# A nanobody against a halobacterial oxidoreductase dimerisation domain

A phenylalanine in a loop, flanked by strands rich in alanine and valine, was the landmark of this site. The target was the dimerisation domain of a pyridine nucleotide-disulphide oxidoreductase from Halobacteria. All structures and binding effects described here were computed, not measured.

Target: MTGESVHVPLALTANRHGRAVGQTVSGRPTEGGGVAGTAAVKAFDVEAARTGVLDHDDARAAGFDPVRKTVTAKSRAGYYPDGSDITITLTADRDSGRVLGGSLVSEYGEGAVHRSHALVGALMEETTVLELENYDLAYAPPFNTTWDPVLVAAKVLGGQLR

Starting nanobody: QVQLVESGGGLVQAGGSLRLSCAASGYSISMFNMGWYRQAPGKERELVAGIFPIGDFLYYADSVKGRFTISRDNAKNTVYLQMNSLKPEDTAVYYCAAERPTEEREIYWGQGTQVTVSS

Modelled complex:
């Protein structure tokens, strides 16, 4: 068992080392291929989620060579009046292009948490950023841009791997 | 019951630094979403930094990312905002805020501390 079984249910265990997924992995082998560190929060007017490995040191300890990119994109079509910014950080392995982890932050109700589910699926299937960038994610103007922010992040990060 | 007392505001030249403190009493900050808001004259109050116990999230508004750092000291029940490379547009009243991370949305506010950045 590795520490990758770490998902962050509320602060129920003081001995979980208290940091982002994978930042504190001690003494646990794991057989499961679960998605480590998936968490979501509503705090004040902020909606945020993360999944997978966010810390470069943890990614290196797991045998990867991490590359990270942060992008900001809109939550809705640009002509739709109530859109706001979604900030997405995505981490991938330089050599394989495999998605290792990511985080999303938006205003509450603007879709950061639900968009994180595409990342969770990508992690569970060991998806590359090239594959992720081609996901056929749902679009309609009140709910998304033509290029979902997750796809924008994957495209930008994939460009850095070339 | 929950009380938040800010300190550390003042007048500083552009490019300078200040450290704000928010001492909490009546409850442990480790169980709350903690944030720093600011409000400039004529503008709405905005969240500039947050430290959220669920998921160990740190939040920064784009306008302050890379310049401001939020931290906490649970033993002193205090949250800090280190503000570096200050700009005139950072001039505002800064408020400490505490929110219980449950379905109840009650937010407790400090009295505010003035930060003025001169050019």
């Amino acid at each position: 068992m590795t520490g990758e079984s770490v998902h962050v249910p509320l602060a129920l265990t003081a001995n979980r080392h208290g940091r982002a997924v994978g930042q504190t992995v001690s003494g646990r082998p794991t057989e499961g291929g679960g998605v480590a560190g998936t968490a979501a929060v509503k705090a004040f007017d902020v909606e945020a989620a993360r999944t997978g490995v966010l810390d470069h040191d943890d990614a290196r300890a797991a045998g990867f060579d991490p590359v990270r990119k942060t992008v900001t994109a809109k939550s809705r079509a640009g002509y739709y009046p109530d859109g706001s910014d979604i900030t997405i950080t995505l981490t991938a392995d330089r050599d394989s292009g495999r998605v290792l982890g990511g985080s999303l932050v938006s205003e509450y109700g603007e879709g950061a948490v639900h968009r994180s589910h595409a990342l969770v699926g990508a992690l569970m299937e060991e998806t590359t950023v090239l594959e992720l960038e081609n996901y056929d994610l749902a679009y309609a103007p009140p709910f998304n841009t033509t290029w979902d922010p997750v796809l924008v992040a994957a495209k930008v990060l994939g460009g850095q791997l070339r | 019951q929950v009380q938040l007392v800010e300190s550390g505001g003042g007048l500083v030249q552009a490019g300078g630094s200040l450290r704000l403190s928010c001492a909490a009493s009546g409850y442990s900050i480790s169980m709350f979403n903690m944030g720093w808001y600011r409000q400039a004259p004529g503008k709405e109050r905005e969240l500039v930094a947050g430290i959220f116990p669920i998921g160990d999230f740190l939040y920064y508004a784009d306008s302050v990312k890379g310049r401001f750092t939020i931290s906490r000291d649970n033993a002193k029940n205090t949250v800090y905002l280190q503000m570096n490379s200050l700009k005139p547009e950072d001039t505002a009243v800064y408020y400490c805020a505490a929110e219980r991370p449950t379905e109840e949305r009650e937010i407790y506010w400090g009295q505010g501390t003035q930060v003025t950045v001169s050019s």

Numbering runs sequentially along each chain rather than following an antibody scheme. The starting nanobody surrounded the target's Phe44 with Asn33, Tyr37, Leu47, Phe52, Ala97, Glu99 and Ile107, while its CDR2 lay across the neighbouring strands. Every change was made to the nanobody and judged against the working design, the best up to that point.

## The strand face and the Phe44 pocket

Tryptophan in place of Phe57 was expected to hurt. Both CDR2 rings lay against the target's Val41, Ala48, Ala49 and Arg50, but the pose shifted. The larger ring found no new partner, so its bulk may have been awkward on this surface.

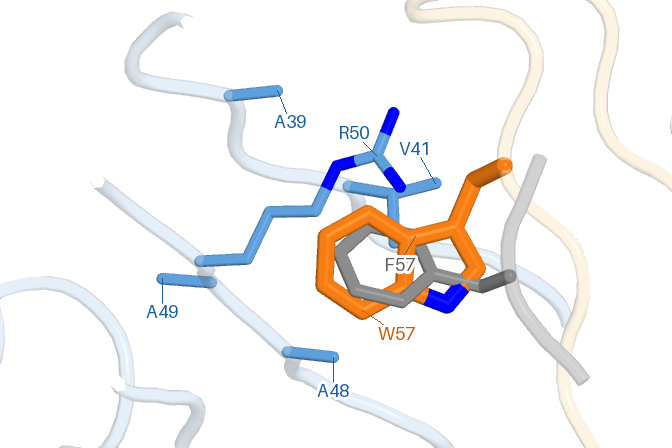
Tryptophan in place of Phe57 near the target's Val41, Ala48 and Arg50, with the old side chain gray, the new one orange and target residues blue. Here and below, any dashes link polar atoms that lie close in one sampled model; the discussion ignores those that don't recur across predictions.

Valine in place of Asn33 made a far poorer predicted binder. This CDR1 asparagine had rested against the target's Ala43 and Phe44. With valine, the model could not place the nanobody reliably.

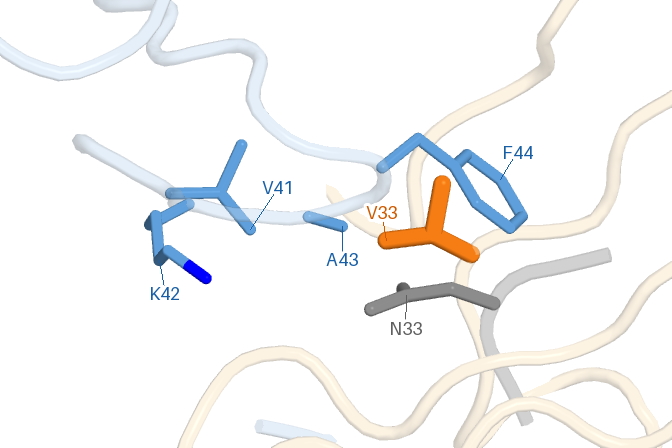
Valine in place of Asn33, beside the target's Ala43 and Phe44.

With leucine in place of Asn33, the nanobody was much less likely to bind, by the model. Again no dependable pose emerged. Hydrophobic character alone was evidently not enough beside the target's Phe44.

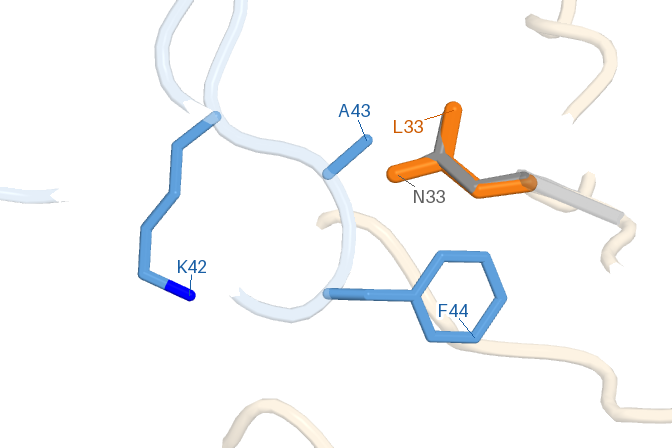
An overlay of leucine in place of Asn33, near the target's Lys42, Ala43 and Phe44.

## CDR2 and its supporting contacts

A design with valines in place of Ile54 and Phe57, isoleucine in place of Ala98 and leucine in place of Ile107 was expected to be a much weaker binder. It shrank side chains that had met the target's Leu10 and strands, while altering CDR3 near Phe44. Its pose was uncertain, and no single change could be blamed.

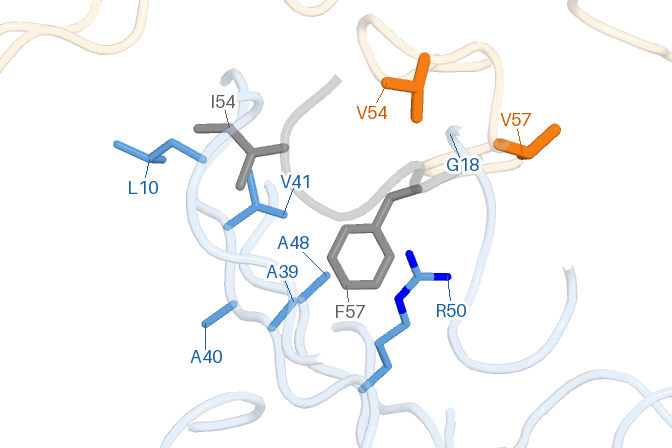
An overlay of valines in place of Ile54 and Phe57, with the target's Leu10, Val41, Ala48 and Arg50.

Isoleucine in place of Phe57 gave a better predicted binder and became the working design. In a shifted pose, it kept the target's Ala48 and Arg50 but exchanged Val41 and Ala49 for Ser103 and Val105. The nanobody's Ile54 gained the target's Ala39, Ala40 and Val41. Gly55 lost its backbone hydrogen bond to Arg50, while the nanobody's Arg105 was relieved of a close like-charge approach to the target's Lys42. The smaller, branched side chain probably let CDR2 settle more fully onto the strands.

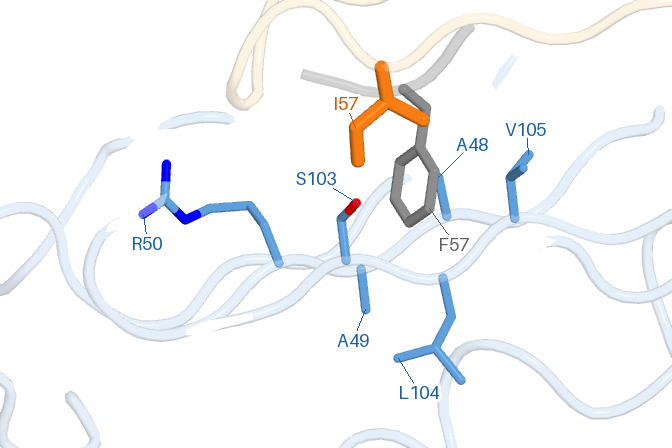
An overlay of isoleucine in place of Phe57, among the target's Ala48, Arg50, Ser103 and Val105.

Together, tyrosine in place of Pro53, leucine in place of Ile57, phenylalanine in place of Arg105 and tryptophan in place of Ile107 were expected to hurt. As the pose moved, Leu57 lost the target's Ala48 and Arg50. Phe105 gave up arginine's hydrogen bond to the target's Lys42 backbone, and Tyr53 found no lasting partner. Trp107 still met Phe44, but Ala97 no longer did. Any of these losses could have contributed.

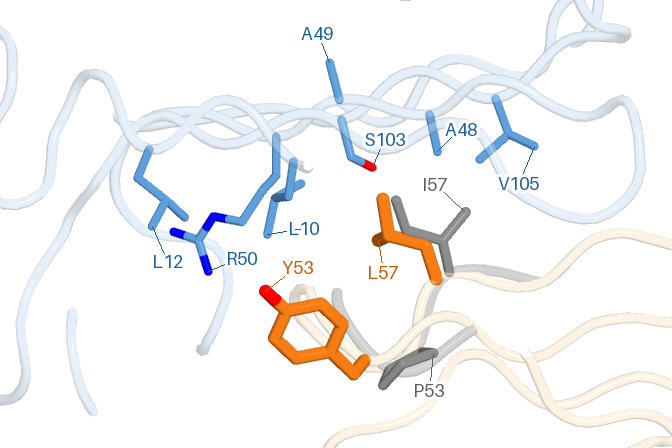
Leucine in place of Ile57 and tyrosine in place of Pro53, with the target's Leu10, Ala48, Arg50 and Val105.

Tyrosines in place of Ile54 and Arg105, alanine in place of Leu58 and phenylalanine in place of Ala97 yielded a far poorer predicted binder. No trustworthy pose was found. Ile54 had fitted against the target's strands and Ala97 against Phe44, so rings at either position may have caused crowding.

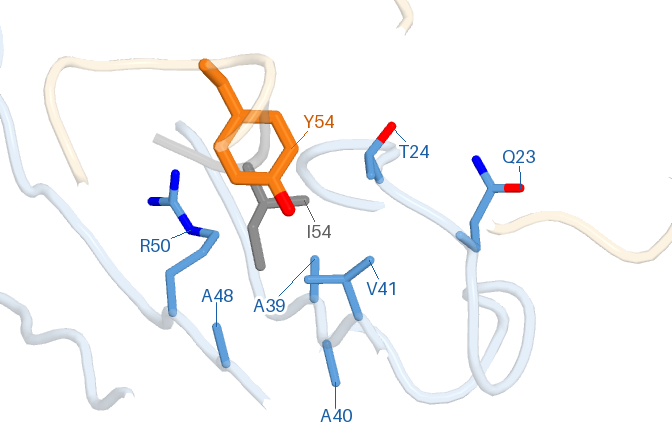
An overlay of tyrosine in place of Ile54, near the target's Ala39, Val41, Ala48 and Arg50.

Alanine in place of Gly55, with leucine in place of Tyr59, left the nanobody much less likely to bind, by the model. Gly55 had only grazed the target, whereas Tyr59 had covered the target's Val46 and Val105. Losing that broad ring was a plausible cause, but the changes were not separated and the pose was unresolved.

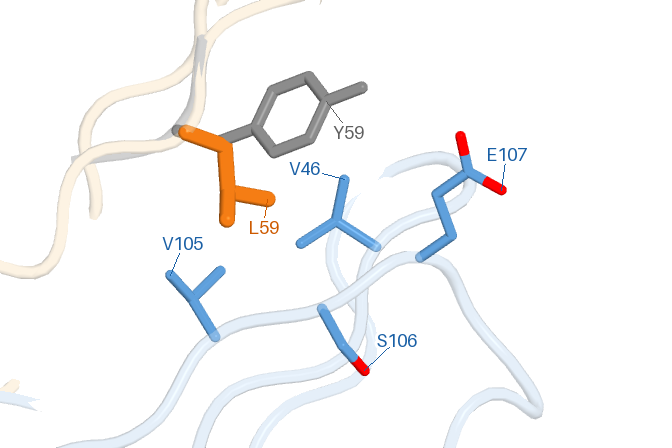
An overlay of leucine in place of Tyr59, beside the target's Val46 and Val105.

The combination of leucine in place of Ile54, aspartate in place of Gly55, threonine in place of Leu58 and proline in place of Glu104 was expected to help, and all were carried forward. The nanobody's Leu54 added the target's Ala49 to isoleucine's former partners. Asp55 lay against the target's Leu54 and formed a salt bridge with Arg50, pairing opposite charges where glycine had offered no side chain. Thr58 and Pro104 made little or no contact. The pose shifted, drawing Ile57 off the target's Ala48 and Glu99 off Ala43. The salt bridge was an attractive explanation, though it was never tested alone.

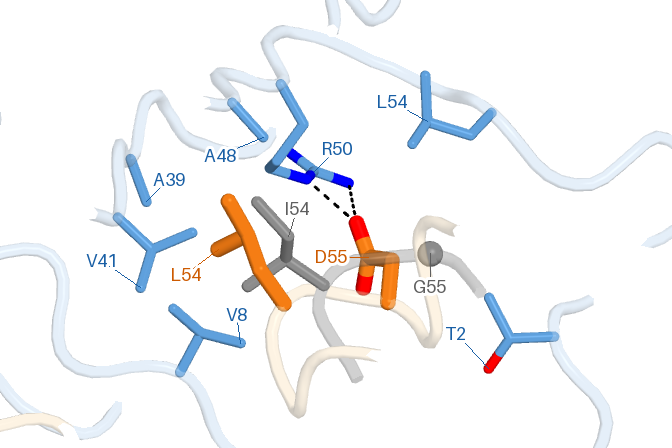
Leucine in place of Ile54 and aspartate in place of Gly55, with the target's Val41, Ala48, Arg50 and Leu54.

## The borders of the target's Lys42–Phe44 stretch

Arginine in place of Glu103 was expected to make a weaker binder. Neither CDR3 side chain touched the target consistently, but the pose shifted and Arg105 lost its hydrogen bond to the target's Lys42 backbone. The charge reversal may have acted indirectly, through the loop's shape.

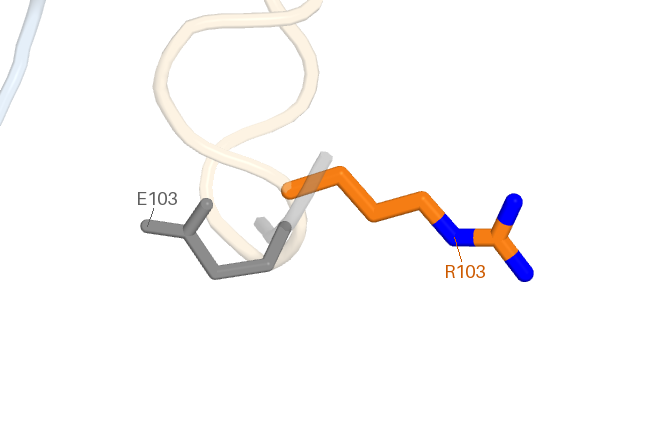
Arginine in place of Glu103, with no target residue close enough to draw.

Histidine in place of Asn33 was expected to hurt badly. Asparagine's fit against the target's Ala43 and Phe44 gave way to an uncertain pose. In this setting, a polar ring served no better than valine or leucine had.

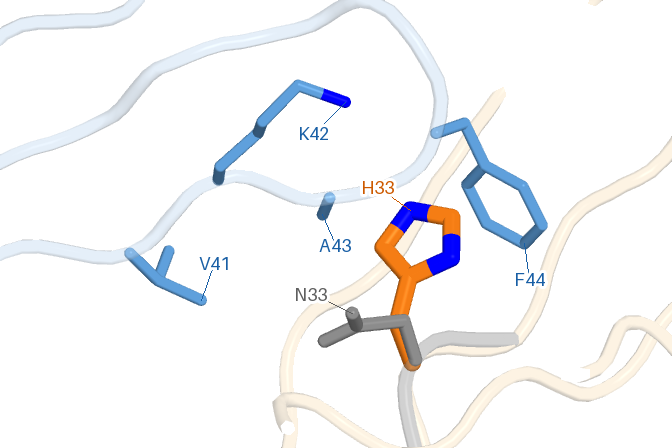
An overlay of histidine in place of Asn33, near the target's Val41, Ala43 and Phe44.

Glycine in place of Arg105 left predicted binding about the same, and arginine was retained. Both the packing against the target's Lys42 and the hydrogen bond to its backbone disappeared. That bond therefore seemed dispensable, and its loss was unlikely to explain the Glu103 result by itself.

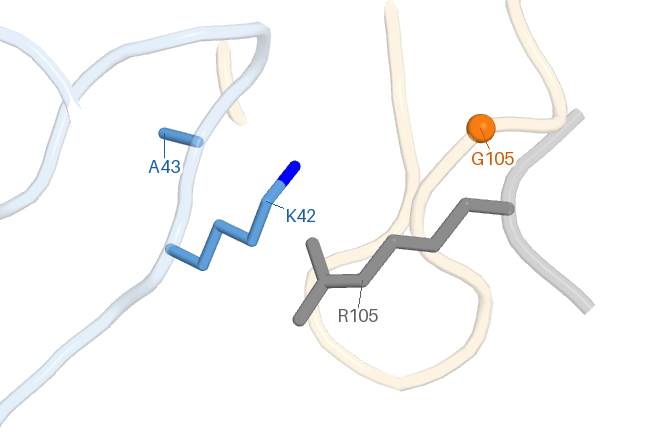
Glycine in place of Arg105, beside the target's Lys42 and Ala43.

Valine in place of Pro53 was expected neither to help nor to hurt, and was not kept. Neither residue held a contact with the target. Ile57 regained the target's Ala48 and Glu99 regained Ala43, without evident benefit.

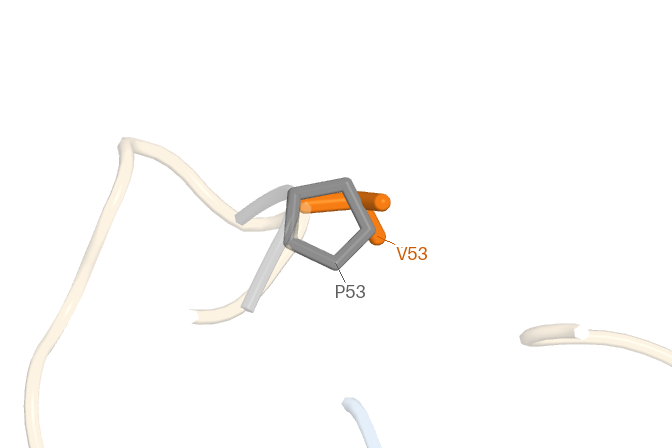
Valine in place of Pro53, with no target residue within drawing range.

## CDR1 and CDR2 around the target's Val41

With histidine in place of Asn33 and leucine in place of Pro53, the nanobody was more likely to bind, by the model, and this became the working design. His33 kept asparagine's partners, the target's Ala43 and Phe44, and also reached Val41. Leu53 just brushed Val41, and Glu99 recovered Ala43. Since histidine alone had fared so poorly, replacing the rigid proline may have let CDR2 accommodate the ring. Leu53 was never tried alone, so histidine's own contribution remained unknown.

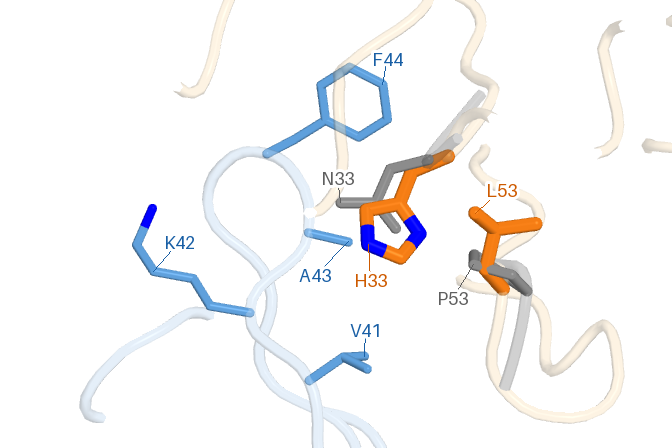
Histidine in place of Asn33 and leucine in place of Pro53, with the target's Val41, Ala43 and Phe44.

Proline in place of Gly35, with methionine in place of Leu54, produced a poorer predicted binder. The nanobody adopted a different pose, and position 35 lost its slight touch on the target's Phe44. Met54 left the patch around Val41 and Ala48 for the target's Leu54, Arg68, Thr89 and Ser103. Proline may have distorted its strand, or flexible methionine may have anchored CDR2 less well.

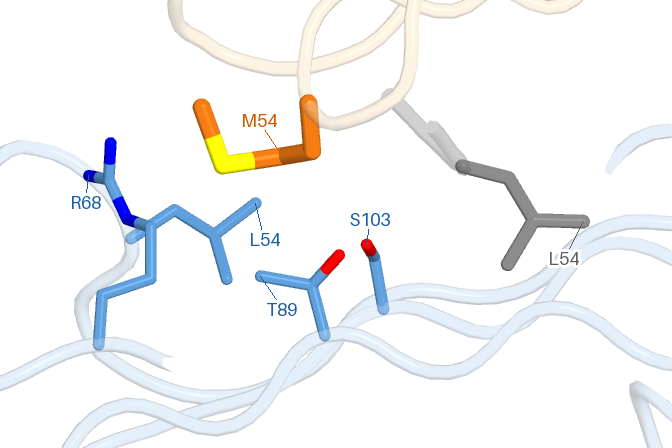
An overlay of methionine in place of the nanobody's Leu54, with the target's Leu54, Arg68, Thr89 and Ser103.

Tryptophan in place of Gly35, tyrosine in place of Phe52, phenylalanine in place of Leu53 and isoleucine in place of Leu54 were expected to give a much weaker binder. The model settled on no reliable pose. Gly35 and Phe52 had both bordered the target's Phe44, so added bulk might have crowded its pocket, though the cause was not isolated.

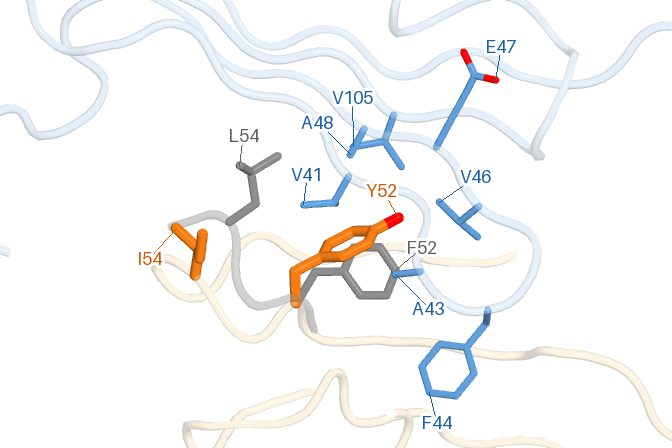
An overlay of isoleucine in place of Leu54 and tyrosine in place of Phe52, near the target's Val41, Phe44, Val46 and Ala48.

## The whole interface

The best design overall was the one that introduced His33 and Leu53, and it also carried Leu54, Asp55, Ile57, Thr58 and Pro104. It was a far better predicted binder than the starting nanobody, with a confidently modelled interface.

Final nanobody: QVQLVESGGGLVQAGGSLRLSCAASGYSISMFHMGWYRQAPGKERELVAGIFLLDDITYYADSVKGRFTISRDNAKNTVYLQMNSLKPEDTAVYYCAAERPTEPREIYWGQGTQVTVSS

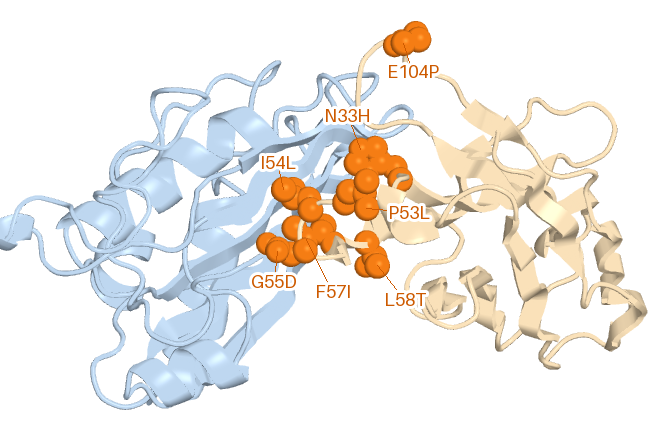
The final complex, with the target pale blue, the nanobody pale orange and the side chains that differ from the start as orange spheres.

The predictions favored a largely hydrophobic pocket for the target's Phe44, lined by the nanobody's Tyr37, Leu47, Phe52, Ala97 and Ile107, with Glu99 hydrogen-bonding to the Phe44 backbone. Histidine suited position 33 only when accompanied by Leu53.

On the strands, they favored branched aliphatic side chains at nanobody positions 54 and 57, and the retained Tyr59 ring over the target's Val46 and Val105. Charged partners completed the site: Asp55 met the target's Arg50, and framework Lys65 met the target's Asp85, although the nanobody's Asp62 remained near that same negative charge. Arg105 appeared optional.

The predictions disfavored aromatic rings at position 57, arginine at 103, and valine, leucine or histidine as lone changes at 33. Less certainly, because those changes came in groups, they argued against enlarging Gly35 or Ala97 beside the target's Phe44.